The target is a DUF2007 domain-containing protein from Bacteroidota, and the sequence here may be just one domain of it. The binding site combines a strand near the N-terminus, a helical surface bearing aliphatic and lysine side chains, and nearby loops.

Target sequence: MKDWTIVYKASISSRAEIVKGVLKDRDIEAVIVNKKDSTVHISHGQIEVLVPNDHLLKAIKIVKDDITFE

Starting binder, a 124-residue nanobody: QVQLQESGGGLVQAGGSLKLSCTASGLTNIVLEMGWFRQIARKKREFVASIDLILGSTNYLDSVKGRFIISRDDAKNTLYLQMNSLKPEDTAVYYCAAKRGIAPFYDESYYDYWGQGTQVTVSS

This is the structural model for those sequences.
Amino acid sequence: MKDWTIVYKASISSRAEIVKGVLKDRDIEAVIVNKKDSTVHISHGQIEVLVPNDHLLKAIKIVKDDITFE
Amino acid sequence: QVQLQESGGGLVQAGGSLKLSCTASGLTNIVLEMGWFRQIARKKREFVASIDLILGSTNYLDSVKGRFIISRDDAKNTLYLQMNSLKPEDTAVYYCAAKRGIAPFYDESYYDYWGQGTQVTVSS
């Protein structure tokens, strides 16, 4: 069974989409979960990018090395 | 579910040392970073130190850099904060925290799991 985990969190949806795109370009599946739009106020201002567990370490390195928003 | 439990707080004279511990259990999600925050009376919780559990890199609040050392023992699932050269202004409730995913290490709003806190009191 395929398990997913969070690789990246942001308050800005465009940043999450960029992260997803970069991961897809490197053949890593990614999905975005937008906690801002939850009908239950689970989290404020949090947008999560998730990847399969077996790709997590590669995904972390890609995000840390290739993506700069500052 | 992740549960965090702090220990090691107490009363110490200025110039003294304490070592805080944080034992983590129920690691059902991959936690990427752990850290310490502190609550000084009637102030916002402030970042103290963090460690990246994958890369091992550390970050410190400027006022504690060189005096506090964050470390971990993977075999015991335990995070430590060695606090040296303590000052009265270090008096606070110290909280252990953990976060999933890459997010700013200093921003408490991204930390998913929190301990109950342990009081550190530094007398002059």

Numbering is sequential along each chain and follows no antibody scheme. Nothing here is measured: structures and binding effects alike are computational predictions.

In the starting model, the binder's CDR3 runs along the target strand, while CDR1 and CDR2 meet the helix. Each variant changes the binder and is compared with the reference, meaning the best design so far, initially the starting nanobody.

## Variant 1: positions 32, 100 and 101

If the binder takes aspartate in place of Leu32, serine in place of Arg100 and aspartate in place of Gly101, binding is likely to be poorer. In the reference, Leu32 rests on target Ile60, Arg100 lies against target Ile6, and Gly101 skims the strand. The variant cannot be placed reliably. Carboxylates near this largely nonpolar surface may be costly, but the three effects cannot be separated.

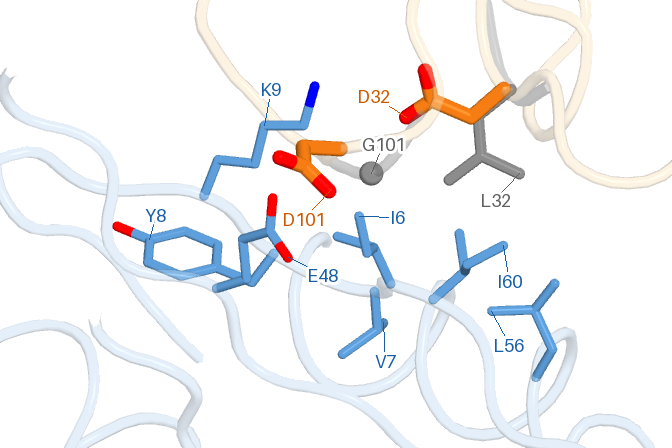
Aspartates in place of Gly101 and Leu32, overlaid on the reference pose near target Tyr8, Lys9 and Ile60, with old side chains gray, new ones orange and target residues blue. Here and below, any dashes link polar atoms that lie close in one sampled model; the discussion ignores those that don't recur across predictions.

## Variant 2: positions 30 and 52

With leucine in place of Ile30 and glycine in place of Asp52, predicted binding is reduced. Ile30 only grazes target Thr5 and Leu56, whereas Asp52 forms a salt bridge with target Lys64. No dependable pose emerges, so the missing carboxylate is only the likelier suspect.

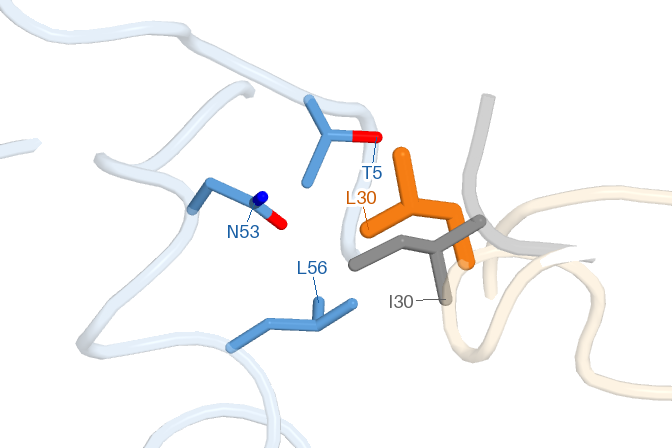
Leucine in place of Ile30, with target Thr5, Asn53 and Leu56.

## Variant 3: position 104

Serine in place of Pro104 is predicted to be strongly unfavorable. The proline has no persistent target contact and the variant's placement is uncertain, so contacts do not explain this. Proline restricts the backbone and may hold CDR3 in shape.

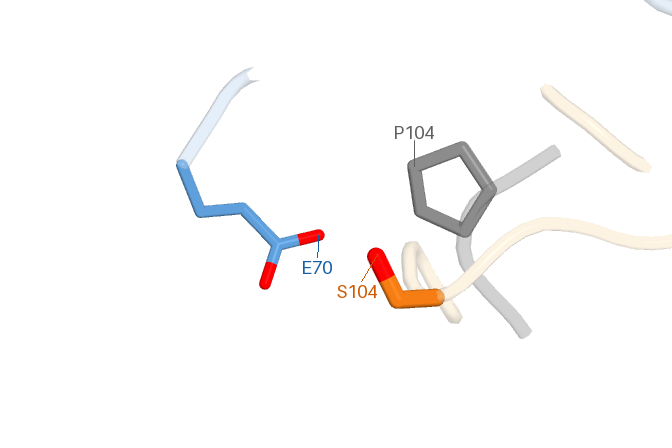
Serine in place of Pro104, overlaid on the reference pose, with target Glu70.

## Variant 4: positions 32, 103 and 112

Glycine in place of Leu32, isoleucine in place of Ala103 and proline in place of Asp112 likely make a much looser binder. Ala103 only brushes target Lys9, but the other changes remove the side chains that cover target Ile60 and pair with the charge of Lys9. Either loss could matter, and there is no trustworthy new pose to inspect.

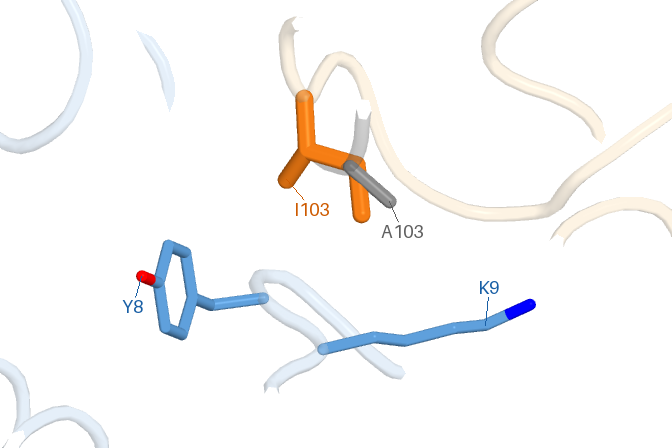
Isoleucine in place of Ala103, overlaid on the reference pose, with target Tyr8 and Lys9.

## Variant 5: position 55

The binder with aspartate in place of Leu55 should bind more avidly than the reference. Leucine leans on target Lys64, whereas aspartate makes a salt bridge with it. That lysine already pairs with binder Asp52, and a second carboxylate apparently suits its positive charge. This variant becomes the reference.

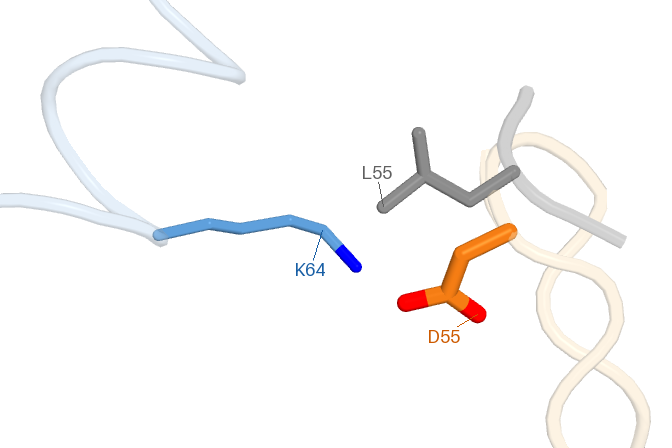
Aspartate in place of Leu55, with target Lys64.

## Variant 6: positions 52 and 103

If proline goes in place of Asp52 and methionine in place of Ala103, binding is likely to be far poorer. Proline cannot keep the salt bridge to target Lys64, and methionine adds bulk where alanine just reaches target Lys9. Both are plausible causes, though the model settles on no convincing arrangement.

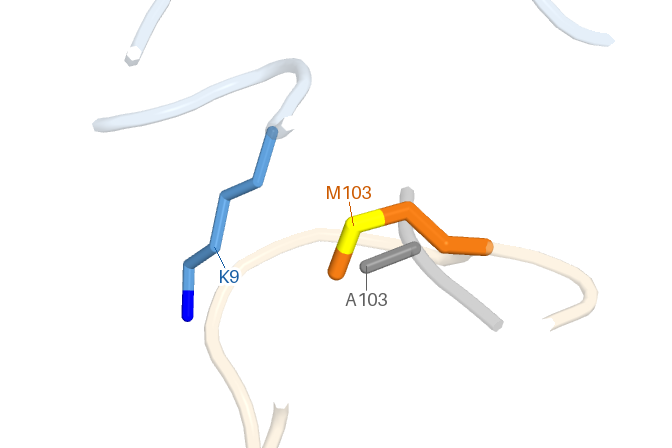
Methionine in place of Ala103, overlaid on the reference pose, with target Lys9.

## Variant 7: position 112

With asparagine in place of Asp112, predicted binding is sharply reduced. Asp112 forms a salt bridge with target Lys9, and the variant has no well-defined pose. Because asparagine is nearly the same size but neutral, the charge itself seems to be what counts.

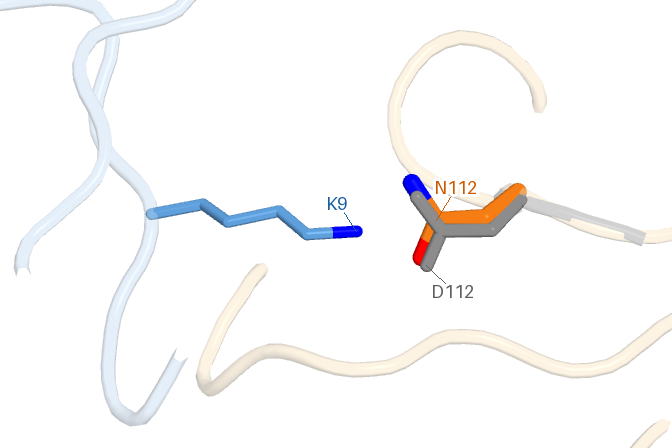
Asparagine in place of Asp112, overlaid on the reference pose, with target Lys9.

## Variant 8: positions 30 and 102

Threonine in place of both Ile30 and Ile102 is computed to be highly unfavorable. Ile30 hardly meets target Thr5. Ile102, however, makes backbone hydrogen bonds with target Val7 and Lys9 and nestles against target Tyr8, Ile60, Val63 and Lys64. The new contacts are uncertain, but a smaller, polar side chain probably suits that hydrophobic pocket poorly.

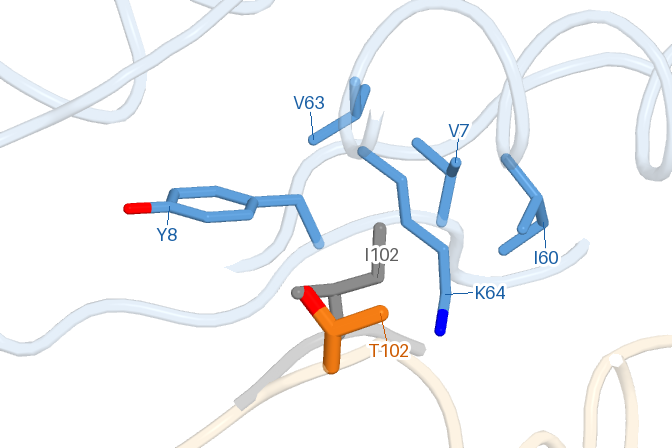
Threonine in place of Ile102, overlaid on the reference pose, with target Val7, Tyr8, Ile60, Val63 and Lys64.

## Variant 9: positions 54 and 102

Methionine in place of Ile54 and threonine in place of Ile102 likely loosen binding greatly. Ile54 has only glancing contact with target Leu57 in this reference, and again no reliable pose results. The repeat strengthens the suspicion against threonine in the pocket, without isolating it.

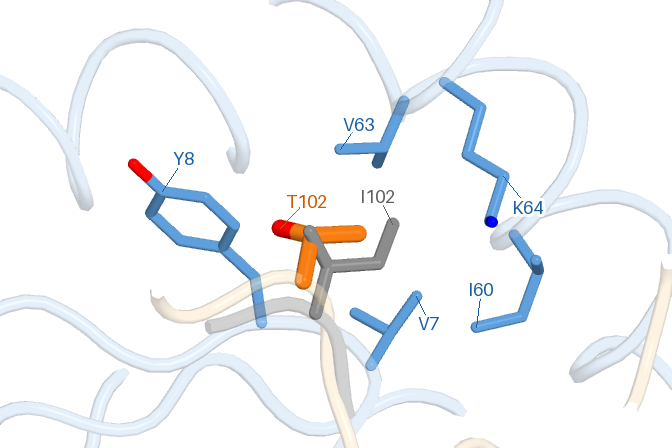
Threonine in place of Ile102, superposed on the reference pose beside target Tyr8, Ile60 and Val63.

## Variant 10: positions 54 and 100

The binder with tyrosine in place of Ile54 and glutamate in place of Arg100 should bind more avidly than the reference. Where isoleucine grazes target Leu57, the broader tyrosine lies across target Leu57, Ile60 and Lys64. Glu100 gives up arginine's packing on target Ile6 but keeps the backbone hydrogen bond to target Lys9. Better coverage of the helix, less positive charge near Lys9, or both could explain the gain. Both changes carry forward.

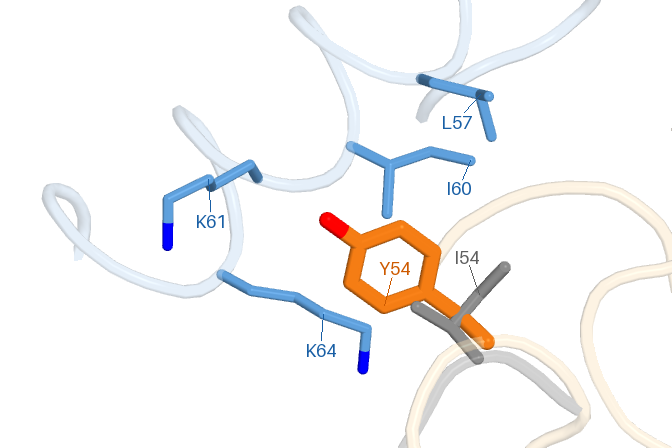
Tyrosine in place of Ile54, with target Leu57, Ile60, Lys61 and Lys64.

## Variant 11: positions 30, 101 and 112

If the binder takes tryptophan in place of Ile30, glutamine in place of Gly101 and isoleucine in place of Asp112, binding is likely to be much poorer. Ile30 now sits against target Thr5 and Gly101 skims the strand, so larger residues might crowd both spots, though the variant's pose is unresolved. Judging from variant 7, losing the salt bridge to target Lys9 could suffice.

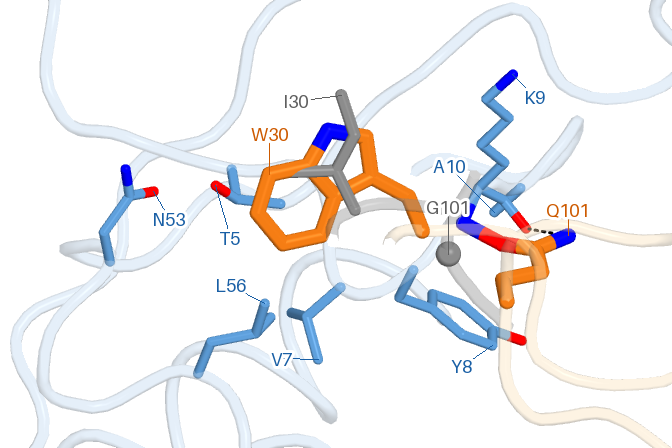
Tryptophan in place of Ile30 and glutamine in place of Gly101, with target Thr5, Val7, Tyr8 and Lys9.

## Variant 12: positions 52 and 104

With phenylalanine in place of Asp52 and serine in place of Pro104, expected binding falls steeply. A salt bridge to target Lys64 is removed, and no credible pose remains. Since the serine is already damaging alone in variant 3, phenylalanine's share is unknown.

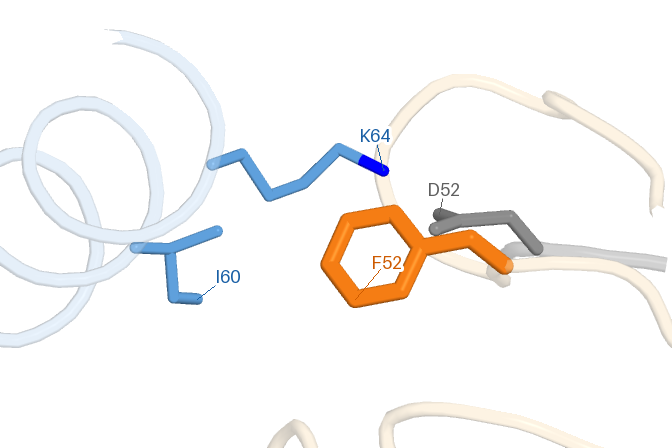
Phenylalanine in place of Asp52, with target Ile60 and Lys64.

## Variant 13: positions 29, 30 and 99

Phenylalanine in place of Asn29, serine in place of Ile30 and leucine in place of Lys99 likely make a tighter binder. Ser30 trades packing on target Thr5 for a hydrogen bond, and binder Ile102 gains contact with target Phe69. Positions 29 and 99 still only brush target Leu56 and Lys9, respectively. The hydrogen bond may help, as may removing a positive charge near Lys9, but neither is tested alone. All three changes enter the reference.

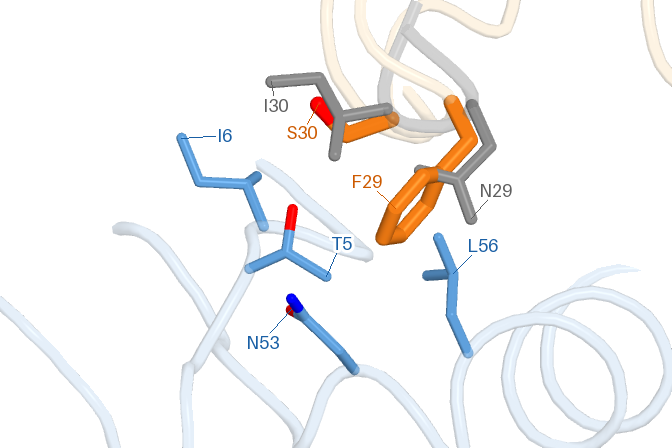
Serine in place of Ile30 and phenylalanine in place of Asn29, with target Thr5, Ile6, Asn53 and Leu56.

## Variant 14: positions 29, 54 and 109

The binder with leucine in place of Phe29, phenylalanine in place of Tyr54 and glycine in place of Ser109 should bind less avidly. Position 29 stays marginal, and Phe54 keeps target Ile60 and Lys64 while adding Leu57. Gly109 loses serine's packing on target His44 and its backbone hydrogen bond to target Gln46, and binder Tyr110 lets go of target Ala10 and Ser11. This loosening of CDR3 may outweigh new contacts elsewhere, such as binder Phe105 on target Glu70.

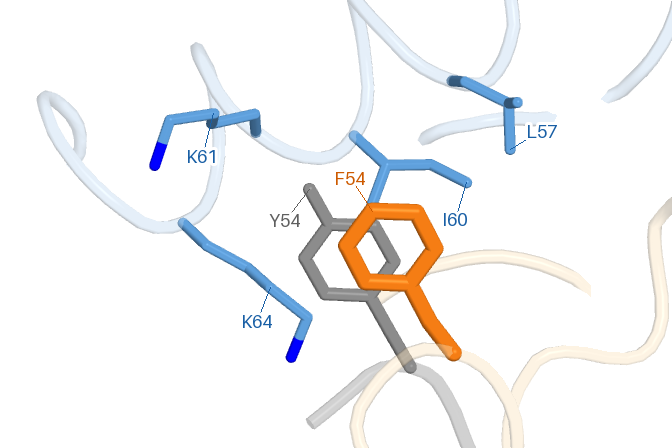
Phenylalanine in place of Tyr54, with target Leu57, Ile60, Lys61 and Lys64.

## Variant 15: position 54

If lysine goes in place of Tyr54, binding is likely to be poorer. The ring covers target Ile60 and Lys64, whereas lysine finds no lasting partner. Lost packing is the simplest explanation, perhaps compounded by repulsion from target Lys61 and Lys64.

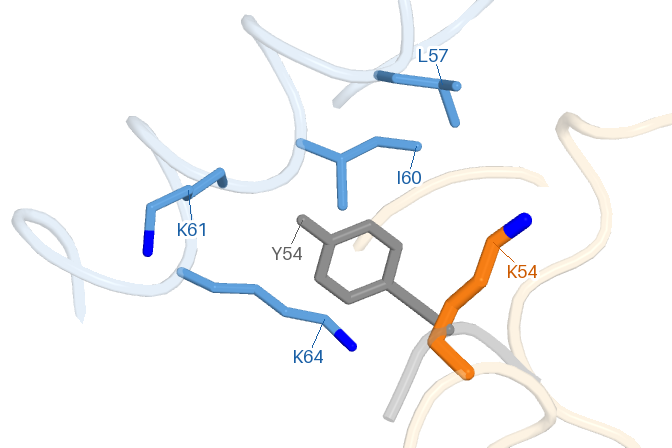
Lysine in place of Tyr54, with target Leu57, Ile60, Lys61 and Lys64.

## Variant 16: positions 29, 52 and 109

With tyrosine in place of Phe29, serine in place of Asp52 and glycine in place of Ser109, modelled binding is greatly reduced. Tyr29 gains packing on target Asn53 and Leu56 and a hydrogen bond to Asn53. But Ser52 scarcely reaches target Lys64, and binder positions 109 and 110 again release target Gln46, Ala10 and Ser11. The lost salt bridge may explain why this fares worse than variant 14.

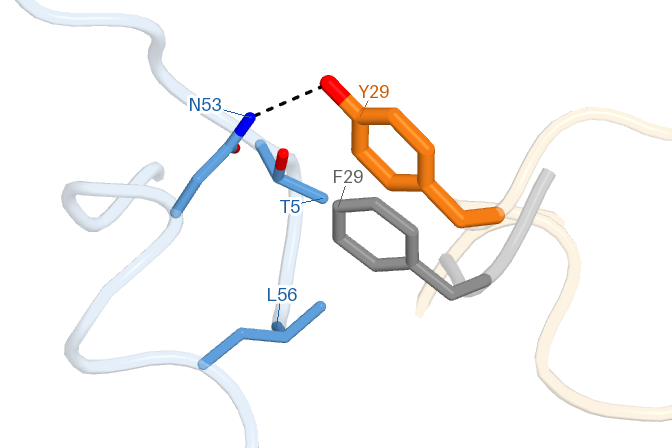
Tyrosine in place of Phe29, with target Thr5, Asn53 and Leu56.

## Variant 17: positions 103 and 107

Phenylalanine in place of Ala103 with glutamate in place of Asp107 is predicted to be very unfavorable. Position 103 rests on target Lys9 either way, and neither acid at 107 has a steady partner. Binder Leu99 and Pro104 gain contacts, but Ile102, Ser109 and Tyr110 lose target Phe69, His44 and Ala10, respectively. The bulky ring may shift the loop, although the glutamate could also contribute.

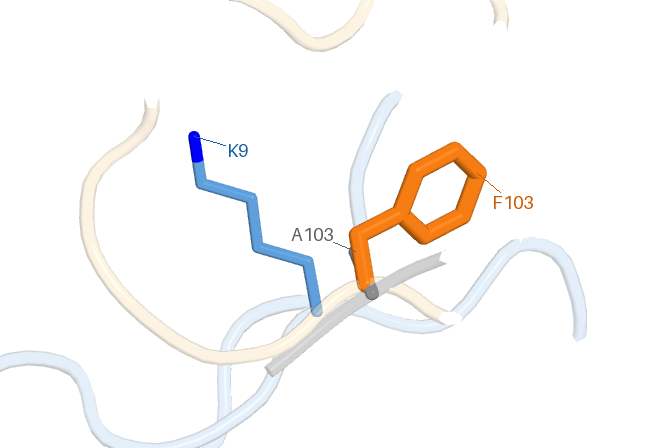
Phenylalanine in place of Ala103, with target Lys9.

## What the predictions favor

The best design is variant 13, carrying Phe29, Ser30, Tyr54, Asp55, Leu99 and Glu100. It is predicted to bind far better than the start, with moderate confidence in the modelled interface.

Final sequence: QVQLQESGGGLVQAGGSLKLSCTASGLTFSVLEMGWFRQIARKKREFVASIDLYDGSTNYLDSVKGRFIISRDDAKNTLYLQMNSLKPEDTAVYYCAALEGIAPFYDESYYDYWGQGTQVTVSS

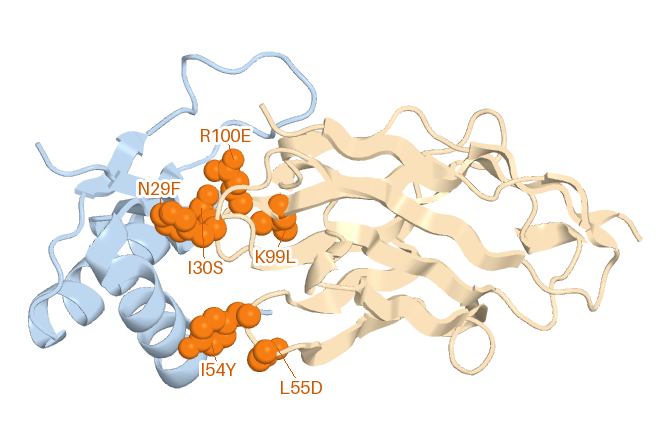
The whole final complex, with the target pale blue, the binder pale orange and side chains that differ from the start as orange spheres.

Along the target strand, the predictions favor a CDR3 that pairs backbone to backbone and sets hydrophobic Ile102 between strand and helix. Target Lys9 calls for a carboxylate at binder position 112, alongside backbone hydrogen bonds from positions 100, 102 and 110. Binder Ser109 and Tyr110 extend the interface onto the target's loops, and Pro104 seems to support the fold of CDR3.

On the helix, they favor binder Leu32 against target Ile60, an aromatic ring at 54, and acids at 52 and 55 near target Lys64. Asp55 helps when introduced, though its salt bridge is not among the final model's main contacts. At the edge, binder Ser30 offers a hydrogen bond to target Thr5.

Single changes argue against neutralizing binder Asp112, putting serine at 104 or placing lysine at 54. Less directly, combined changes argue against a polar residue at 102, bulk at 101 or 103, glycine at 109, and giving up Leu32 or Asp52.